# An antibody Fv against a Pseudonocardia universal stress protein

The starting design is an antibody Fv that lies across an exposed strand and a neighbouring helix of a universal stress protein from Pseudonocardia.

Target: MTETRDIRDRVGVLVGVDGSEPSKSALRWAVRYAKAIGETVHAVIAWERPTIFGLEVPVGVDVDFAADALTVLTNTVDATLGPNPEVKIRTSVFEGHPALVLVREARGADILAVGNRGRSTVFAITLGSVSLHCVSHAPCPVVVARKAQE

Starting design: VH: QVQLVQSGGGVVQPRRSLRLSCAASGFTFSDSDMHWVRQAPGKGLEWVAVIRDFWDEKYYADSVKGRFTVSRDNSKNTLYLQMNSLRAEDTSVYYCARDRESDSGIYHDLSELDTWGQGTLVTVSS VL: QPVLTQPPSASGSPGQRVTISCSGSSSNSGFLGVNWYQQLPGTAPKLLIYSNNKRPSGVPDRFSGSKSGTSASLAISGLQSEDEAVYYCAATDSSPRGTLVFGGGTKLTVL

Predicted structure:
């Protein structure tokens, strides 16, 4: 199965979202930049199934991880930008490791925006593993956004 | 007032080609994701393809990948399905359908087909 | 191959409540935005429910949808003879992006 795009007429700003404050900052930056250059924003969230160490996950848990990811993405867009953003925004949910998904999807983008850290990072001055991987491997310029302190 | 009017069906021999057309009116065609869905006689619905307005992205069901091509002409408000290397199992009624329109400028990849064409029968027989 | 499972048939008497189930499988990469379509004999499908539980304009409120995890239901209360149709669930899969998957359909008979 191939996930390669067929044809591309437009290029825009890709942003990785995980609901963290740095990712909200990345989304706000992406919208401001896209507006300035007359382009669109592609807001992306990735999800993956929980790691299993050779043990069966308890049966009877009927969890739709993609639906949970979509909820995070939708809430983040709504909370950050409100119901009528000034640019066209496409939202997408992908299965896969966030760092790999973002690098893959960045192949067709002008620029990739990510937060400096994710939801689980406790140290504000270090890059999270996803943003570090994107900076190292993305095929386009990468913007790393931080939560404004003042 | 939203309408999708289809044409281009018929009877063809295996390994031949056919192009289906779907003329749209009553909405901004260039802003809409458009789909093809088919239904074999006496069978259920099968999704075939989508063409999205963002970056002109196209996706296909595995059963048709490499043989069918979806395209659009925004100046004519027309959606096309080019069907090559046709097989007996491609015999179906083919529907074009519009993905539900966004009110806010925020678009998602969720497919919610709110308007359907009348259907066009394609019969592939030897 | 991703599939959604529906019972092949359902029945009820006028005025009764009928429920039609729909479930995803382990081969699906999500069960996103469940839709329900009504197909009357000889006609194109019509969108009945979108986004799990929302009704388009013109769909009576006796039609309702629900979703819990990878299971979904269409409920029809106050069953009427014109409700006799085939009902399809559909949902979006996240791999590849935006792939629409249909259930096999449930033929509803009104007795």
């Amino acid at each position: 199965m191939t996930e390669t795009r067929d044809i591309r007429d437009r290029v825009g700003v890709l942003v990785g979202v995980d609901g963290s404050e740095p990712s909200k900052s990345a989304l706000r930056w992406a919208v401001r930049y896209a507006k300035a250059i007359g382009e669109t924003v592609h807001a992306v969230i990735a999800w993956e199934r929980p790691t299993i160490f050779g043990l069966e996950v308890p049966v009877g848990v009927d969890v739709d991880f993609a639906a949970d990811a979509l909820t995070v993405l939708t809430n983040t867009v709504d909370a950050t930008l409100g119901p009528n953003p000034e640019v066209k925004i496409r939202t997408s949910v992908f299965e896969g490791h966030p760092a790999l998904v973002l690098v893959r999807e960045a192949r067709g983008a002008d620029i990739l925006a990510v937060g400096n850290r994710g939801r689980s990072t406790v140290f504000a001055i270090t890059l999270g593993s996803v943003s570090l991987h994107c900076v190292s491997h993305a095929p386009c310029p990468v913007v790393v956004a931080r939560k404004a302190q003042e | 007032q939203v309408q999708l009017v289809q044409s281009g069906g018929g009877v063809v021999q295996p390994r031949r080609s056919l192009r289906l057309s779907c003329a749209a009116s009553g909405f901004t065609f260039s802003d809409s994701d458009m789909h093809w869905v088919r239904q074999a006689p006496g069978k259920g619905l099968e999704w075939v393809a989508v063409i999205r307005d963002f970056w002109d992205e196209k996706y296909y069901a595995d059963s048709v990948k490499g043989r069918f091509t979806v395209s659009r002409d925004n100046s004519k408000n027309t959606l096309y399905l080019q069907m090559n290397s046709l097989r007996a199992e491609d015999t179906s009624v083919y529907y074009c359908a519009r993905d539900r329109e966004s009110d806010s400028g925020i678009y998602h990849d969720l497919s919610e087909l709110d308007t359907w064409g009348q259907g066009t029968l394609v019969t592939v027989s030897s | 191959q991703p599939v959604l499972t529906q019972p092949p048939s359902a029945s009820g008497s006028p005025g009764q409540r009928v429920t039609i189930s729909c479930s995803g499988s382990s081969s699906n990469s999500g069960f996103l935005g469940v839709n329900w379509y009504q197909q009357l004999p000889g006609t194109a499908p019509k969108l009945l429910i979108y986004s799990n539980n929302k009704r388009p304009s013109g769909v009576p409120d006796r039609f309702s949808g629900s979703k819990s995890g990878t299971s979904a239901s269409l409920a029809i209360s106050g069953l009427q003879s014109e409700d006799e149709a085939v009902y399809y669930c559909a949902a979006t899969d996240s791999s590849p992006r935006g792939t629409l998957v249909f259930g096999g359909g449930t033929k509803l008979t009104v007795l």

All structures and outcomes here are computed predictions, unconfirmed by experiment. Numbering is sequential along each chain; binder residues are marked VH or VL, and unmarked residues are the target's.

CDR-H3 pairs its backbone with the strand at I89 and T91, while VH D33, VH D53 and VH D109 form salt bridges with R90. The VL loops cover the strand from S92 to E95 and the helix around A66. Each candidate is made from, and compared with, the best design so far, called the reference.

## VL L32Y and VL S94N

With VL L32Y and VL S94N, the modelled interface deteriorates sharply. In the reference, the leucine rests on A66 and A67, and the serine hydrogen-bonds to W47 and touches V93. Larger side chains may crowd these sites, but the candidate cannot be placed reliably.

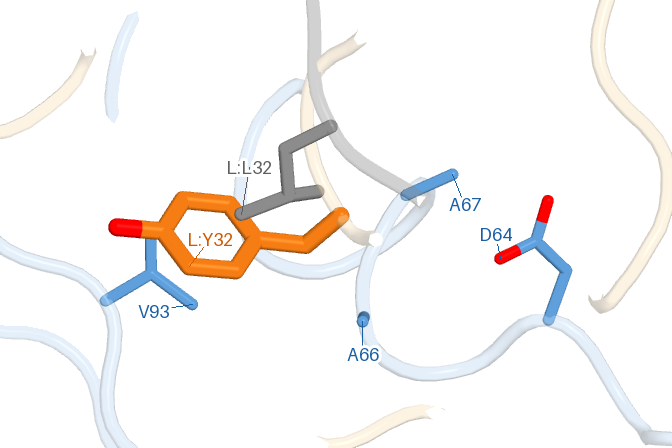
VL L32Y near D64, A66, A67 and V93, with the old side chain gray, the new one orange and target residues blue. These views use one predicted model apiece and draw its polar contacts as dashes; the discussion ignores those that don't recur across predictions.

## VL S26T and VL S29T

The CDR-L1 replacements VL S26T and VL S29T make the modelled interface deteriorate greatly. VL S26 originally grazes R49, and VL S29 hydrogen-bonds to E95. Threonine keeps the hydroxyl, so its branching may be the difficulty, though no dependable pose emerges to show this.

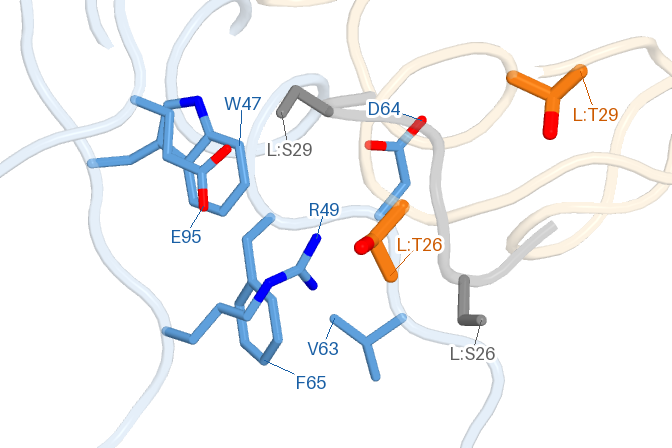
VL S26T and VL S29T laid onto the reference pose, with W47, R49, D64 and E95.

## VH D109I and VL R97Y

When VH D109I accompanies VL R97Y, the modelled interface deteriorates severely. The replacements remove the aspartate that pairs with R90 and S92 and the arginine that hydrogen-bonds to H42 and S92. Either loss could explain why the Fv's placement becomes uncertain.

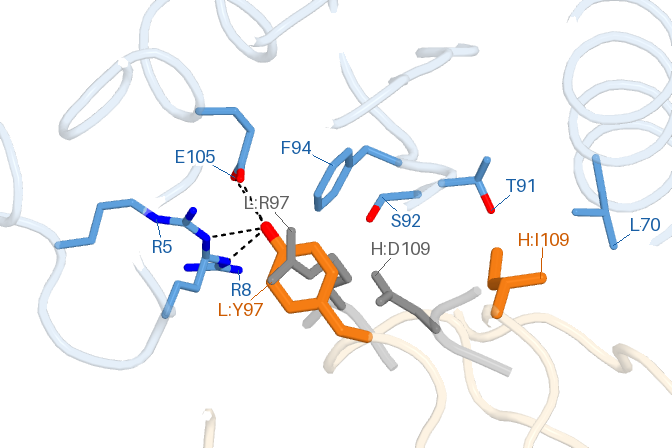
VH D109I and VL R97Y with T91, S92, F94 and E105.

## VL G30L

VL G30L causes the modelled interface to deteriorate. The glycine brushes D64 and A66, whereas leucine finds no lasting partner. VL N28 also loses its hydrogen bond to R49, and VL L32 leaves A67, suggesting that the added bulk disturbs CDR-L1.

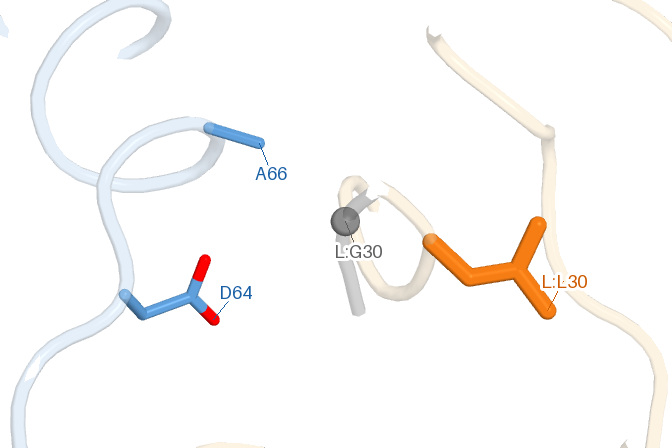
VL G30L beside D64 and A66.

## VL L32Y

With VL L32Y alone, the modelled interface deteriorates sharply, so this replacement needs no partner to do harm. No reliable pose remains. The helix surface at A66 and A67 probably accommodates leucine better than a long, hydroxyl-tipped ring.

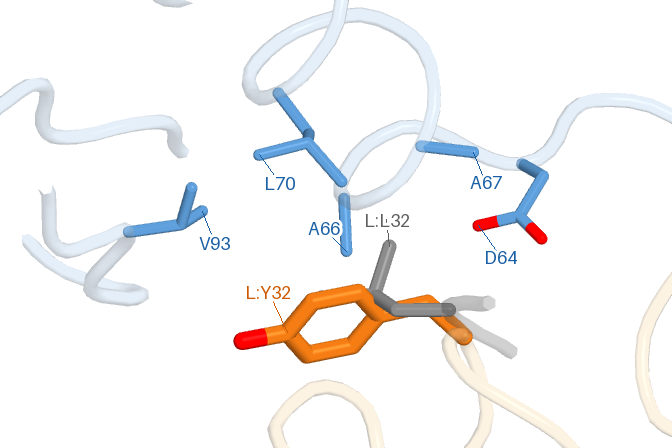
VL L32Y with A66, A67, L70 and V93.

## VH F54D

The modelled interface deteriorates greatly with VH F54D in CDR-H2. Phenylalanine lies against K88, I89 and R90, while the aspartate candidate has no trustworthy placement. Despite the positive charges nearby, this position seems to need a broad packing surface.

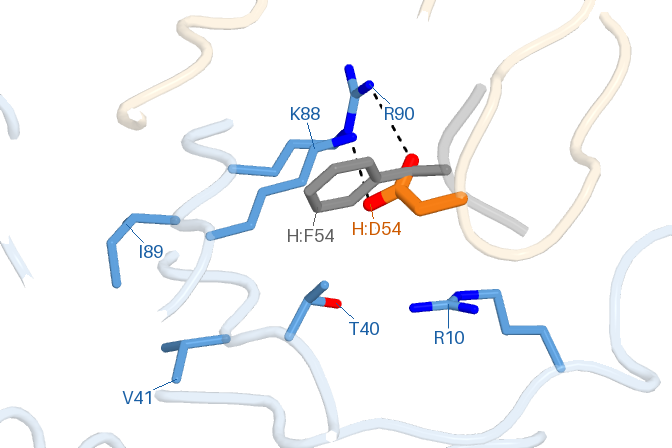
VH F54D with T40, K88, I89 and R90.

## VH Y107K and VL G98N

With VH Y107K and VL G98N, the modelled interface improves, and this candidate becomes the reference. Lysine gives up tyrosine's packing against K88 and R90 but keeps the backbone pairing with I89 and T91. In CDR-L3, asparagine reaches F94, where glycine had no stable contact. The pose shifts, bringing VH I106 against V77 and I89, and neither replacement can be credited alone.

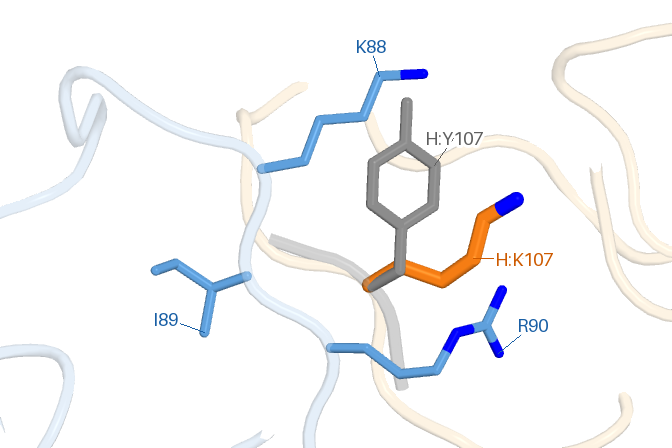
VH Y107K beside K88, I89 and R90.

## VH R52W and VH G105N

After VH R52W and VH G105N, the modelled interface improves, and both are carried forward. Tryptophan removes a positive charge close to R90 and lies against R90 and H42. Asparagine keeps glycine's backbone bond to I89, adds a hydrogen bond to the P85 backbone and nestles against P85, V87 and K88. Relieved repulsion and fuller packing may both contribute.

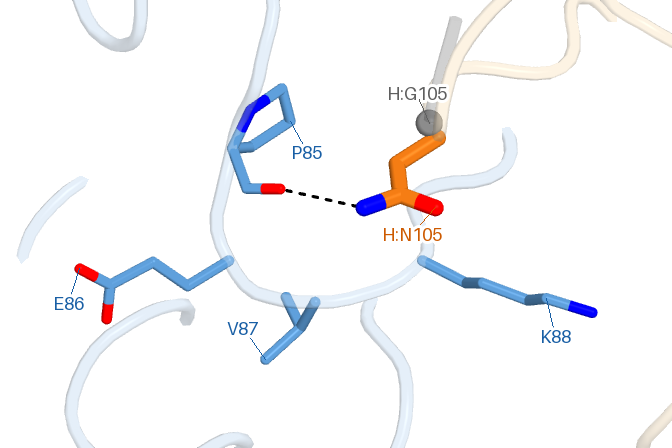
VH G105N with P85, E86, V87 and K88.

## VL P96S

VL P96S improves the modelled interface and joins the reference. Proline only skims R104, and serine has no persistent target contact. The effect appears indirect, perhaps through a more flexible CDR-L3: VL N28 gains a hydrogen bond to R49, VL L32 meets A67, and VL T70 meets D64.

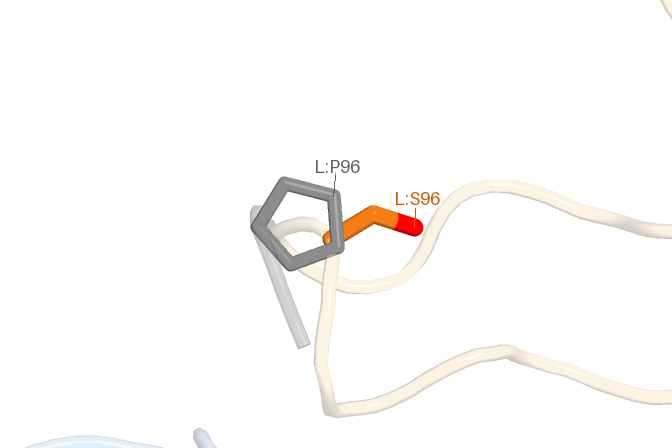
VL P96S, with no target residue close enough to be drawn.

## VH F54W and VH K58E

VH F54W with VH K58E leaves the modelled interface essentially unchanged, and the reference stands. Tryptophan extends phenylalanine's contact with R90 to T40 and I89 without evident benefit. VH position 58 has no regular partner with either charge.

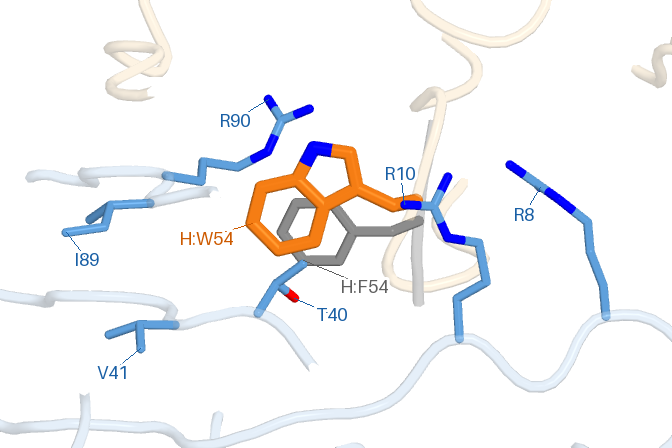
VH F54W with R10, T40, I89 and R90.

## VH F54W and VL T99I

When VH F54W is paired with VL T99I, the modelled interface holds level, and neither is kept. The ring trades R90 for T40, and VH D109 loses its salt bridge to R90, at no apparent net cost. VL position 99 stays disengaged.

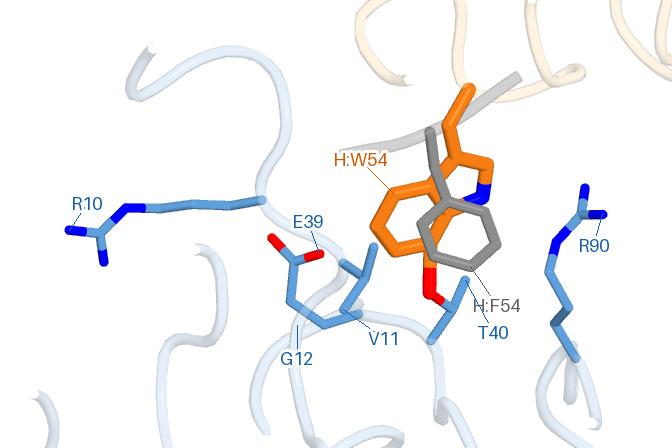
VH F54W with R10, E39, T40 and R90.

## VH W52E and VH N105G

Under VH W52E and VH N105G, the modelled interface deteriorates severely. Glutamate forms a salt bridge with R90 in place of tryptophan's packing against H42 and R90. The restored glycine keeps the I89 backbone bond but releases the loop from N84 to K88. The new charge pair apparently cannot offset the combined losses.

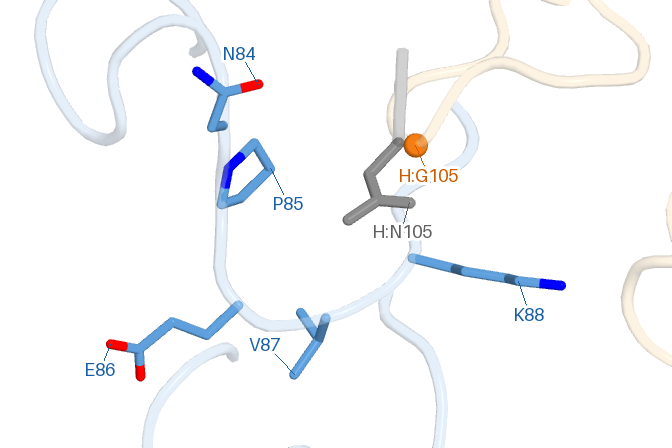
VH N105G with N84, P85, V87 and K88.

## VH F54Y and VH Y59W

The modelled interface stays much the same with VH F54Y and VH Y59W, so the reference is retained. The new tyrosine leans on T40 instead of R90, and VH position 59 makes no sustained contact before or after. VH position 54 seems tolerant of different aromatic rings.

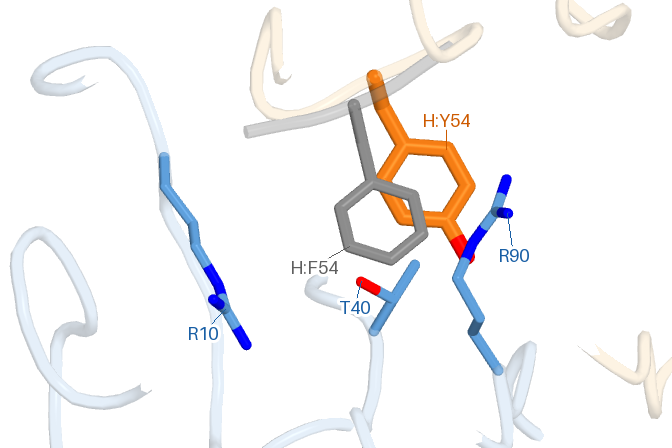
VH F54Y with R10, T40 and R90.

## VL S29N and VL G30L

With VL S29N and VL G30L, the modelled interface deteriorates. Where the old residues made only glancing contact, asparagine hydrogen-bonds to the V63 backbone and leucine meets W47 and E95. However, VL N28 releases R49, and VL L32 leaves A67 and L70. Those established contacts may matter more than the new ones.

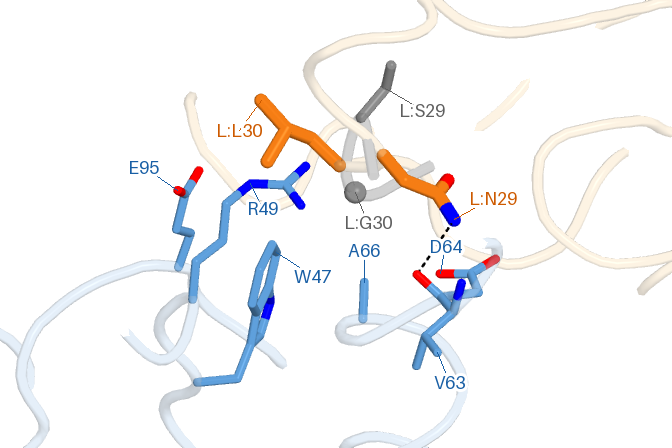
VL S29N and VL G30L with W47, R49, V63 and E95.

## VH W52E and VL N98Y

Combining VH W52E and VL N98Y makes the modelled interface deteriorate. Glutamate again exchanges aromatic packing for a salt bridge to R90. Tyrosine loses asparagine's contact with F94 and only grazes R90, and the pose shifts. Either replacement could be responsible.

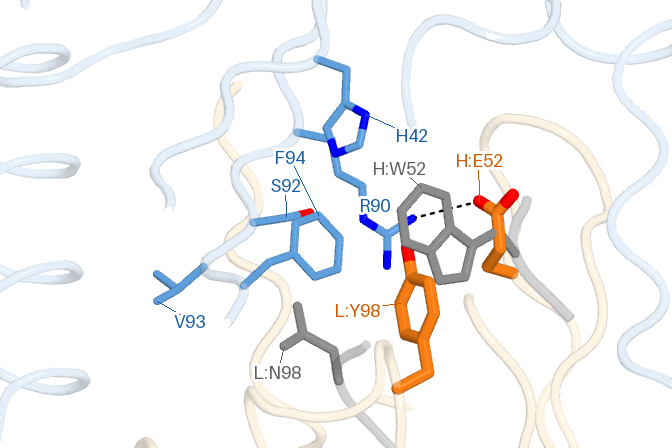
VH W52E and VL N98Y with H42, R90, S92 and F94.

## VH W52Y and VH I106N

Given VH W52Y and VH I106N, the modelled interface deteriorates greatly. Tyrosine still touches R90 but misses H42, while asparagine keeps P85 but loses V77 on the helix. VH D53 also loses its salt bridge to R90. Reduced nonpolar coverage is a plausible cause, though the two effects cannot be separated.

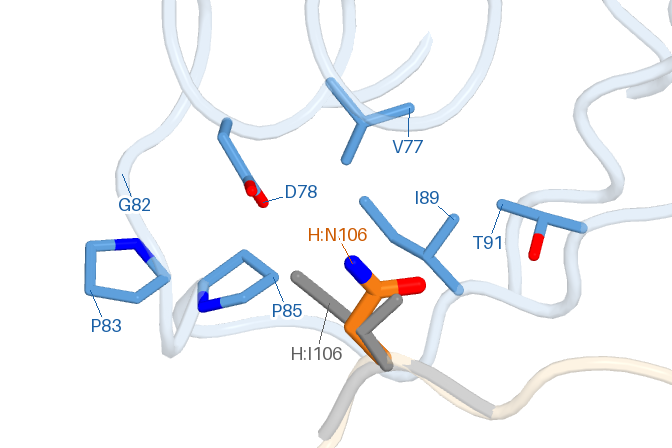
VH I106N with V77, P85, I89 and T91.

## What the target favors

The best design carries VH R52W, VH G105N, VH Y107K, VL P96S and VL G98N. Its modelled interface is confidently predicted and greatly improved over the start.

Final design: VH: QVQLVQSGGGVVQPRRSLRLSCAASGFTFSDSDMHWVRQAPGKGLEWVAVIWDFWDEKYYADSVKGRFTVSRDNSKNTLYLQMNSLRAEDTSVYYCARDRESDSNIKHDLSELDTWGQGTLVTVSS VL: QPVLTQPPSASGSPGQRVTISCSGSSSNSGFLGVNWYQQLPGTAPKLLIYSNNKRPSGVPDRFSGSKSGTSASLAISGLQSEDEAVYYCAATDSSSRNTLVFGGGTKLTVL

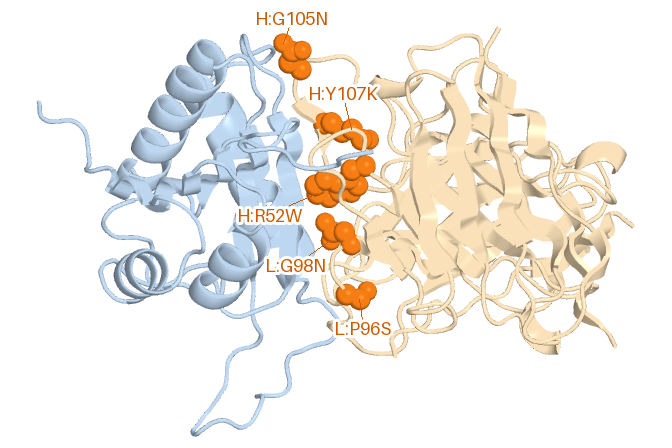
The final complex, with the target pale blue, the binder pale orange and side chains that differ from the start as orange spheres.

The predictions favor a binder that pairs its CDR-H3 backbone with I89 and T91 and surrounds R90 with both acids and rings: aspartates at VH 33, 53 and 109, tryptophan at VH 52 and an aromatic residue at VH 54. They also favor asparagine at VH 105 against the P85 loop, isoleucine at VH 106 against V77 and asparagine at VL 98 against F94, although these preferences, like that for tryptophan, rest on paired replacements.

Elsewhere in VL, the predictions favor leucine at 32 against the helix, glycine at 30 and serine at 96. They argue against tyrosine at VL 32, added bulk in CDR-L1, and trading the aromatic packing at VH 52 or VH 54 for a negative charge.